The starting design was an antibody Fv modelled against a prophage protein, possibly a single domain of it, and it sat with its long CDR-H3 loop across the target's helices and a neighbouring strand. All structures and binding effects described here were computed, not measured.

Target sequence: MEKVNIKVATVSVLSGISEIKKVATDYPSTWNDFPTAIYRTVNTPHFVDGSGEELQTKWSITIELYSKSSLTTIVNNIIEQFGDIGFTGTQRDANTADLKRVIIELSAIVDNKTKYVYSK

Starting design: VH: QVQLVQSGPEVKKPGASVKVSCKASGYTSTRFFLSWVRQAPGQGLEWLGWISFDDGSTNYAQKFQGRVTMTTDTSTSTASMELRSLRSDDTAVYYCARDFLFRPRRGGRLESYWDVPWGQGTLVTVSS VL: DIQMTQSPVSLSASVGDRVTITCRASQSIVSLYNWYQQKPGRAPKLLIYYTSNLQTGGPSRFSGRGSETEFSLTISSLQPEDFATYYCQQLYNKPYTFGQGTKLEIK

Co-folded model of the target and the binder:
Amino acid sequence: MEKVNIKVATVSVLSGISEIKKVATDYPSTWNDFPTAIYRTVNTPHFVDGSGEELQTKWSITIELYSKSSLTTIVNNIIEQFGDIGFTGTQRDANTADLKRVIIELSAIVDNKTKYVYSK
Amino acid sequence: QVQLVQSGPEVKKPGASVKVSCKASGYTSTRFFLSWVRQAPGQGLEWLGWISFDDGSTNYAQKFQGRVTMTTDTSTSTASMELRSLRSDDTAVYYCARDFLFRPRRGGRLESYWDVPWGQGTLVTVSS
Amino acid sequence: DIQMTQSPVSLSASVGDRVTITCRASQSIVSLYNWYQQKPGRAPKLLIYYTSNLQTGGPSRFSGRGSETEFSLTISSLQPEDFATYYCQQLYNKPYTFGQGTKLEIK
Repeated sequence: MEKVNIKVATVSVLSGISEIKKVATDYPSTWNDFPTAIYRTVNTPHFVDGSGEELQTKWSITIELYSKSSLTTIVNNIIEQFGDIGFTGTQRDANTADLKRVIIELSAIVDNKTKYVYSK
Repeated sequence: QVQLVQSGPEVKKPGASVKVSCKASGYTSTRFFLSWVRQAPGQGLEWLGWISFDDGSTNYAQKFQGRVTMTTDTSTSTASMELRSLRSDDTAVYYCARDFLFRPRRGGRLESYWDVPWGQGTLVTVSS
Repeated sequence: DIQMTQSPVSLSASVGDRVTITCRASQSIVSLYNWYQQKPGRAPKLLIYYTSNLQTGGPSRFSGRGSETEFSLTISSLQPEDFATYYCQQLYNKPYTFGQGTKLEIK
């Protein structure tokens, strides 16, 4: 059974937000594009049946947003869109010395057969 | 099952504008994006931008910013791309294509959007 | 803009050959790219999405793999219908640029 690839959904949401200039999985060596979104996804088995098939997968998404100006509108858009597909979690301001930074952490359980998404 | 059918070829003079249309059918949701891509004769592919079929939001490549306008009309299931201030180097085949990007559906199952068809292309010739 | 450089620009091969086409990005793009096949007079057709995922119904002889800046498309046993031009496209940063193409011709 193929697992649902949440990485594709994540990049679709982030890249579809026109205000975000750059979407990446690694920190840039030079910070030239703002706003920048850095994302990571992690998955772990949530339910595996007696034959070893992973029927449900827990996905966690971490998004770090960096900008010289306010990120409030972008953060609200991200949380709304991920909430629409069943991912919920937290956000926090985590500014650096030179940049505004918001960290968003989201999670859900994905059923690989039905494609439904369950939040806690 | 999405099908994209484009308008016919155009011949234009430098300085004019052209509008290429793309009629979409076979979709069950408006939660997709359409990209516009062009190919000059003997050249590779060049991305112009995308438009969200859902809410009409756009993103244009910087090279075309100020010269391109993309619109949708959901009542006729048609997307359009207008390129203004034409130059001879705008001569190309212009394609619409369903983009890989999608807008997640509220409360629904997570869907796969790997069927990303291209329109047949529209030749735009710019010559004096 | 991220430049995508394909190599080779053209390639001659025989039916049954194993063929590899390479695409290199001017900066790290981390697995966010597609491969397209285009036959003369036709629109491009998606072949591989997000590095290594074969489009539904695509021939299993096509495979993709890649790293931070280098990606390849491999055809394990070339068939007559595989003679076409192949393009890579990065999806990492706008504009979503394509490679210049690799023309695959019969020997």

Residues are numbered sequentially along each chain, with H: marking the heavy chain, L: the light chain and no prefix the target. H:L101, H:F102, H:P104 and H:W114 covered the helical stretch from V8 to S15. Further along the loop, H:R106 formed a salt bridge with D84, while H:R109 and H:L110 met the strand from K115 to V117. The light chain touched V8, V11, S15, K22 and A24. This design was the initial baseline, and each candidate was built on and compared with the best design so far.

The first candidate combined H:L101->Y with H:R103->K. The leucine had packed on S12 and S15, and the arginine had grazed Q81. The binder bearing these mutations was predicted to fall far short of the baseline. No reliable pose emerged, but tyrosine may have fitted poorly against the helix, and lysine's positive charge may not have been enough to replace arginine.

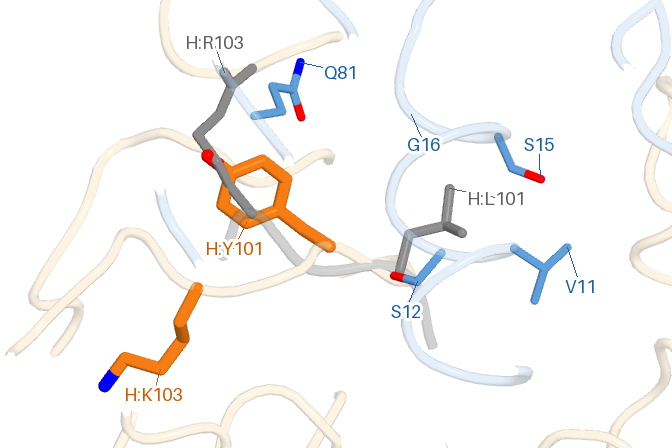
H:L101->Y and H:R103->K near S12, S15 and Q81, with old side chains gray, new ones orange and target residues blue. Each close-up shows one of several predicted models, with close polar atoms joined by dashes; the description keeps to bonds found in a majority of the models.

H:L101->G was next paired with H:P104->A, at a proline that had rested on V13 and I85. The pair loosened the predicted hold on the target. The binding mode was uncertain, though both mutations removed nonpolar surface and probably made the loop more flexible.

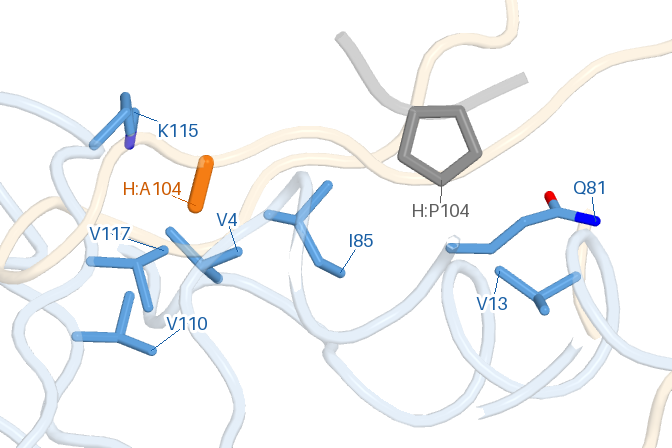
H:P104->A near V13 and I85, with the variant laid onto the earlier design's pose.

Another candidate carried H:R103->N and H:L110->E. H:L110 had lain against V4, I85 and V117, with a backbone hydrogen bond to K115. This candidate was predicted to bind far worse. Its position could not be established, but a carboxylate would be costly to bury among those hydrophobic side chains.

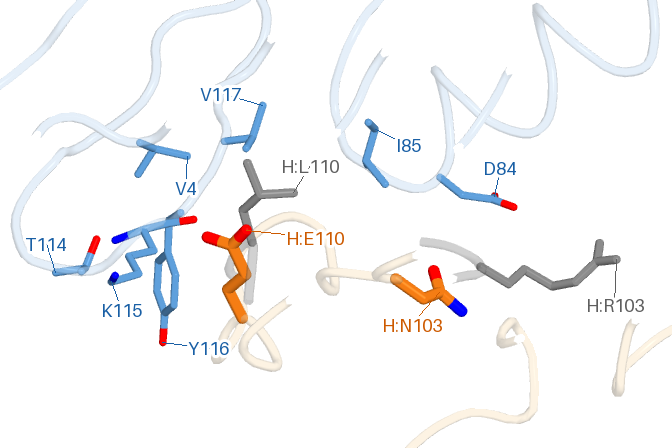
H:L110->E and H:R103->N with V4, D84, I85 and V117.

H:L110->V shortened the same leucine, while H:F100->D replaced a ring that had brushed V8 and S12. The resulting binder underperformed the baseline in the prediction and had no well-defined pose. Valine may have lacked the reach of leucine, or losing the aromatic ring may have unsettled the loop.

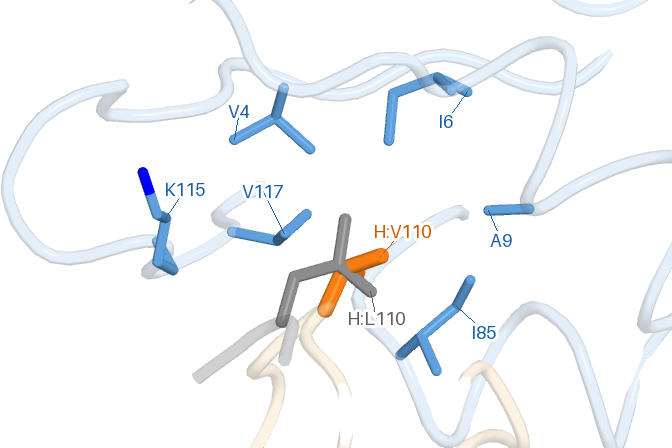
H:L110->V near V4, I85 and V117.

H:R103->N returned alongside H:N59->R, at a CDR-H2 position with no lasting target contact. The modelled hold became far looser, and the complex was unresolved. H:R103 may have mattered more than its light touch on Q81 implied, although the added arginine could also have interfered.

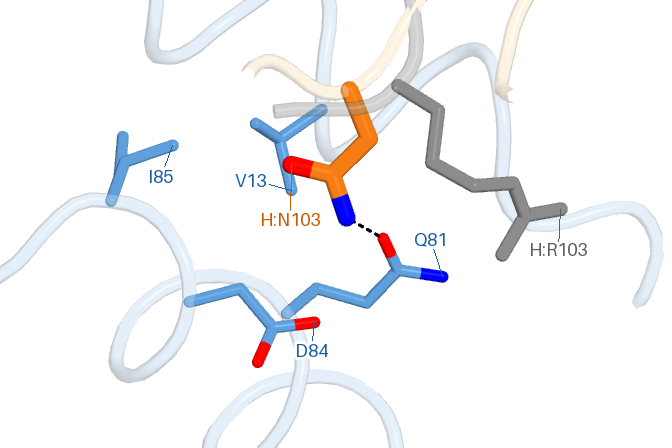
H:R103->N near V13, Q81 and D84.

H:R103->M was then combined with H:G107->V, where the glycine backbone had hydrogen-bonded to that of D84. Predicted binding was far worse, with no dependable placement. Methionine lacks arginine's charge and hydrogen-bond donors, and branched valine may have resisted the backbone shape that glycine allowed.

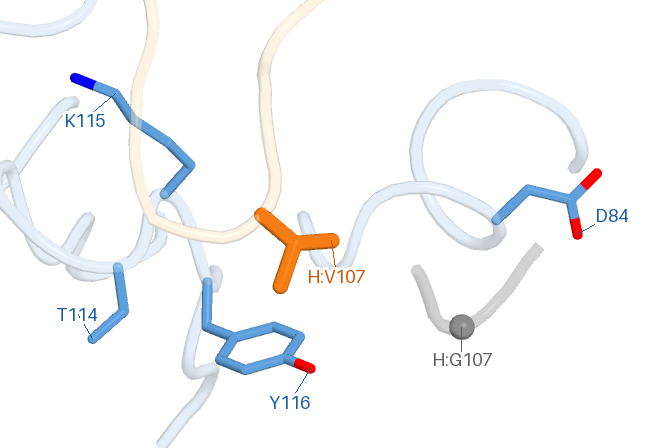
H:G107->V near D84 and K115, with the variant laid onto the earlier design's pose.

The next candidate joined H:L110->T, at the leucine facing V4, I85 and V117, with L:Y96->L, at a tyrosine that had skimmed S15. It was computed to perform far below the baseline. The pose was unclear, but short, polar threonine seemed a poor match for the hydrophobic patch, and the lost tyrosine may have supported the neighbouring loops.

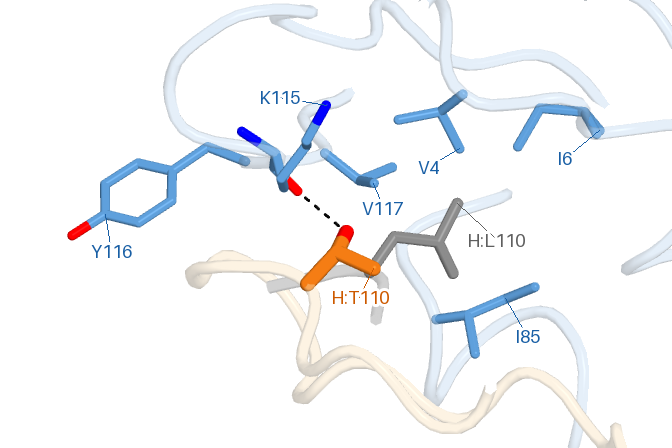
H:L110->T near V4, I85 and V117.

H:W50->H and H:N59->Q changed a tryptophan that had packed on G16 and an asparagine that had stayed clear of the target. They left the predicted hold looser. No pose could be trusted, though histidine would plausibly cover less of the backbone exposed at G16.

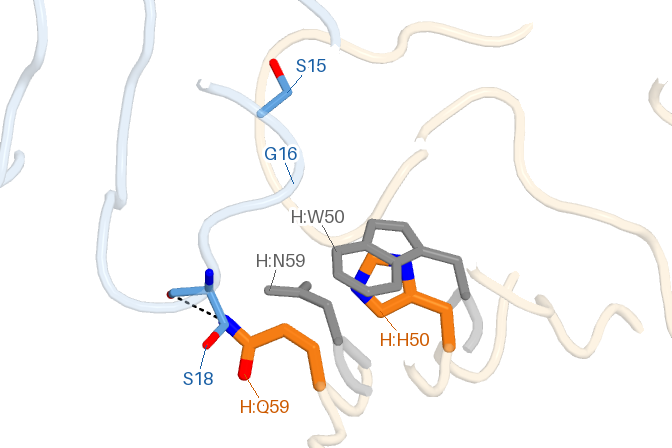
H:W50->H and H:N59->Q near S15, G16 and S18.

H:P104->M and H:R106->H replaced the proline on V13 and I85 and the arginine paired with D84. The candidate was expected to bind worse, and its orientation remained in doubt. Histidine is shorter than arginine and mostly neutral, so it may have given up the salt bridge, but the two effects were not separated.

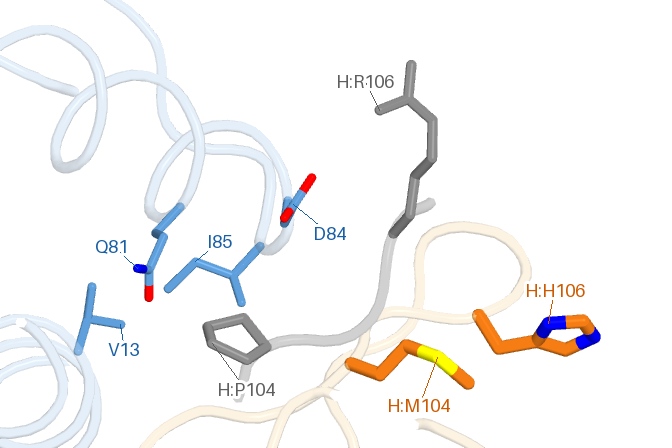
H:P104->M and H:R106->H near V13, D84 and I85.

H:E111->D and L:P95->K altered two residues that had made no consistent contact with the target. The binder bearing them was predicted to outperform the baseline by a wide margin, and it became the new baseline. H:D111 packed against K115, while L:K95 stayed off the target. Elsewhere, L:Y50 gained a hydrogen bond to S12, L:K94 gained one to the I17 backbone, and H:P104 picked up the packing on D84 that H:R106 lost. The shorter acid may have sat better beside positive K115, and removing the proline may have let CDR-L3 adjust. Neither mutation could be credited alone.

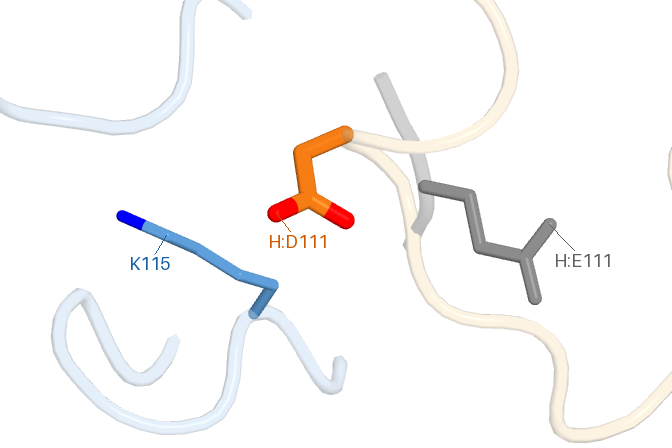
H:E111->D beside K115.

On this baseline, H:F102->L and H:L110->N replaced a ring lying on A9, S12 and V13 and the leucine on V4, I85 and V117. The computed hold was far looser, and no clear arrangement was found. The likely cost was reduced hydrophobic cover at both sites, with a polar amide now facing nonpolar side chains.

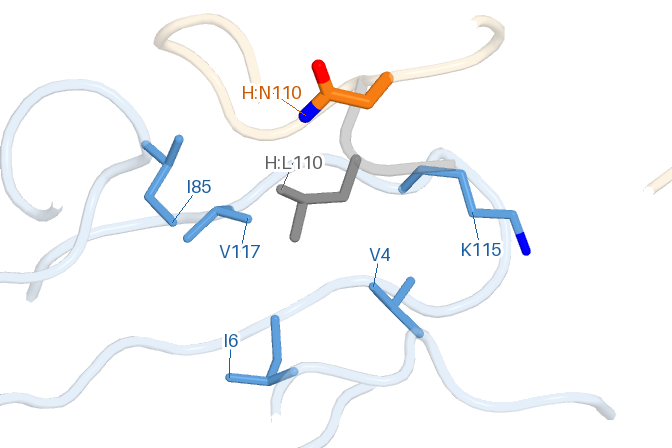
H:L110->N near V4, I85 and V117.

H:L101->S and H:R103->T followed. The leucine had covered S12, S15 and G16, and the arginine had lightly touched G16 and Q81. Binding was predicted to be worse. H:S101 retained only S15, H:T103 just reached Q81, and neighbouring H:F102 lost A9. Together with the tyrosine and glycine candidates, this suggested that position 101 suited a medium-sized aliphatic residue, although it was never changed alone.

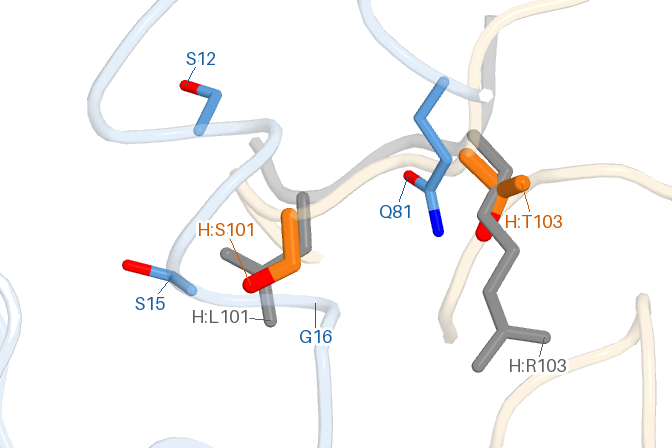
H:L101->S and H:R103->T near S12, S15, G16 and Q81.

H:P104->M was tried again, now with L:V30->D. The proline had contacted V13, Q81, D84 and I85, and the valine had packed on A24. This binder outperformed the baseline in the prediction and replaced it. H:M104 exchanged D84 for F82 and added a backbone hydrogen bond to Q81. L:D30 hydrogen-bonded to both the side chain and backbone of T25, despite the like charge of nearby D26. H:L110 gained packing on the target's V110, K115 and Y116, while H:W114 lost N5. The new polar contacts could explain the gain, and methionine's earlier showing may have reflected its partner mutation or the different baseline.

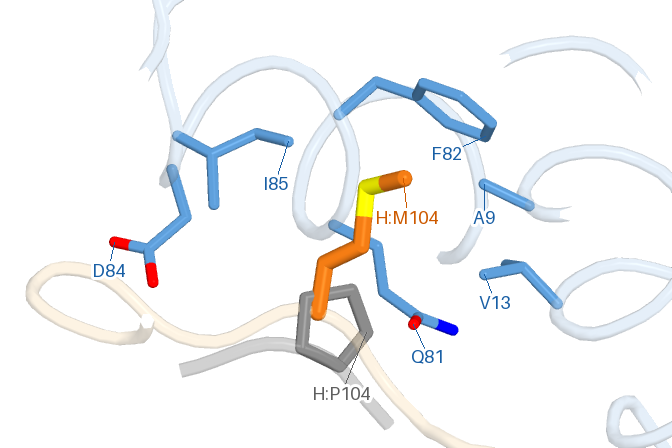
H:P104->M near V13, Q81, F82 and I85.

H:G108->R and L:L32->F enlarged a glycine at the fringe of Y116 and a leucine resting on V11. The predicted hold stayed about as it was, and the baseline was kept. H:R108 packed on I85 and hydrogen-bonded to S119 and the V117 backbone, while L:F32 extended to V23 and A24. However, H:L110 shifted from the target's V110, K115 and Y116 toward I85 and V117, so contacts may have been traded with little net benefit.

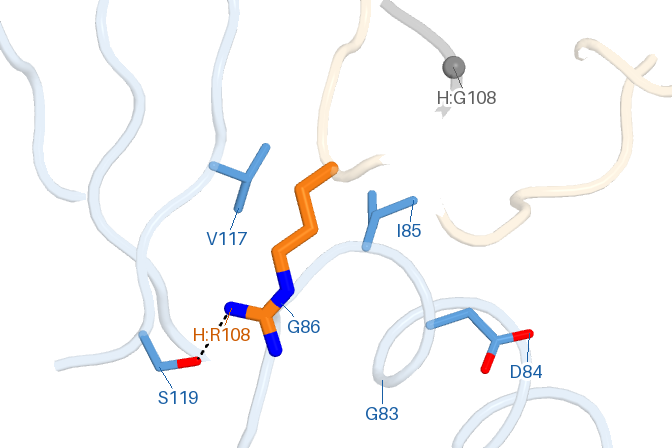
H:G108->R near I85, V117 and S119, with the old binder laid onto the new pose.

H:G108->R was also paired with H:R109->P, at an arginine that had packed on K115 and Y116 and hydrogen-bonded to the T114 backbone. Predicted binding was essentially unchanged, so neither mutation was adopted. H:R108 only grazed Y116 this time, H:P109 retained just Y116, and L:D30 lost its packing on T25. The arginine's hydrogen bond to T114 therefore seemed dispensable.

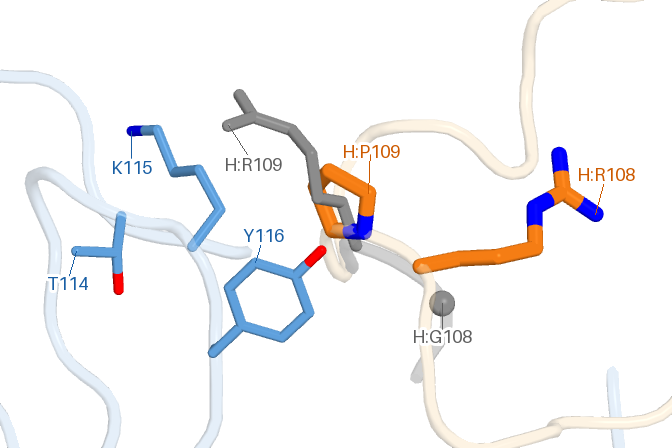
H:G108->R and H:R109->P near T114, K115 and Y116.

H:R109->P was then combined with the reversion H:M104->P, removing the methionine that had lain on V13, Q81, F82 and I85. The binder was predicted to perform like the baseline, which remained in place. H:P104 contacted V13, Q81, D84 and I85, and H:P109 packed on K115 and Y116, while H:L110 lost its packing on those two and on the target's V110. Either residue thus appeared workable at position 104. This pointed to L:D30 as a source of the earlier gain, though H:P109 could have masked a loss.

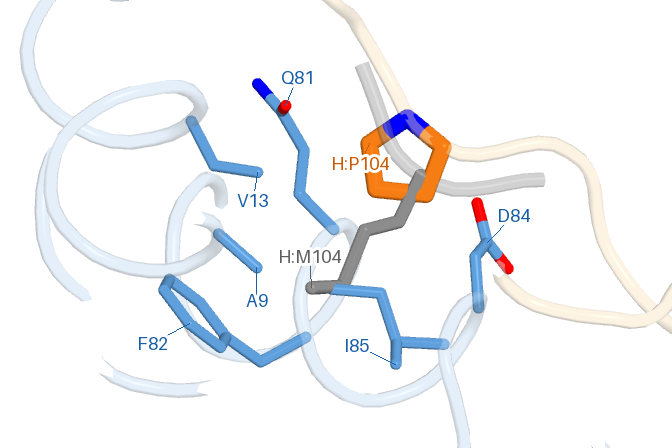
H:M104->P near V13, Q81, F82 and I85.

H:F100->S and H:W114->Y changed a phenylalanine whose backbone had hydrogen-bonded to S12 and a tryptophan that had covered V8 and A9. They left the predicted hold far looser. Neither new residue kept a stable target contact, H:F102 lost V13, and H:R103 and H:M104 each lost an interaction with Q81. New hydrogen bonds from H:D55 to S18 and from H:G108 to V117 did not compensate, and H:D55 came close to negative E19. The larger rings had probably helped seat CDR-H3 on the helix.

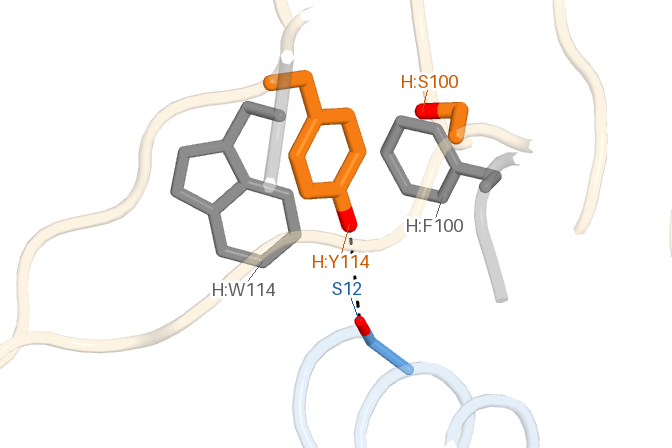
H:F100->S and H:W114->Y with S12, showing the old binder laid onto the new pose.

The best design overall carried H:P104->M, H:E111->D, L:V30->D and L:P95->K. It was predicted to bind far better than the starting design, with moderate confidence in the modelled interface.

Final design: VH: QVQLVQSGPEVKKPGASVKVSCKASGYTSTRFFLSWVRQAPGQGLEWLGWISFDDGSTNYAQKFQGRVTMTTDTSTSTASMELRSLRSDDTAVYYCARDFLFRMRRGGRLDSYWDVPWGQGTLVTVSS VL: DIQMTQSPVSLSASVGDRVTITCRASQSIDSLYNWYQQKPGRAPKLLIYYTSNLQTGGPSRFSGRGSETEFSLTISSLQPEDFATYYCQQLYNKKYTFGQGTKLEIK

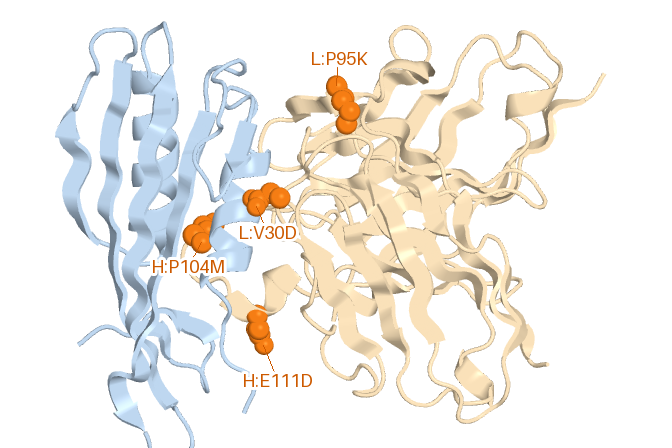
The whole final complex, with the target pale blue, the binder pale orange and side chains that differ from the start as orange spheres.

Because mutations always came in pairs, the preferences at single positions remained inferences. The predictions favored a hydrophobic CDR-H3 over the helix from V8 to G16, with aromatic residues at H:F100, H:F102 and H:W114, leucine at H:L101, and methionine or proline at heavy position 104 against V13 and I85. They also favored leucine at H:L110, between V4 and the strand around K115, and keeping H:W50 and H:G107. Around this core they favored arginine at H:R103 near Q81 and at H:R106 opposite D84, aspartate at H:D111 beside K115 together with L:K95, and a hydrogen-bond acceptor at L:D30 facing T25. Heavy positions 108 and 109 and light position 32 tolerated the changes tried. The changes to avoid, by these predictions, were shrinking the hydrophobic residues or making them polar, putting tyrosine at heavy position 101, and replacing H:R103, even with lysine.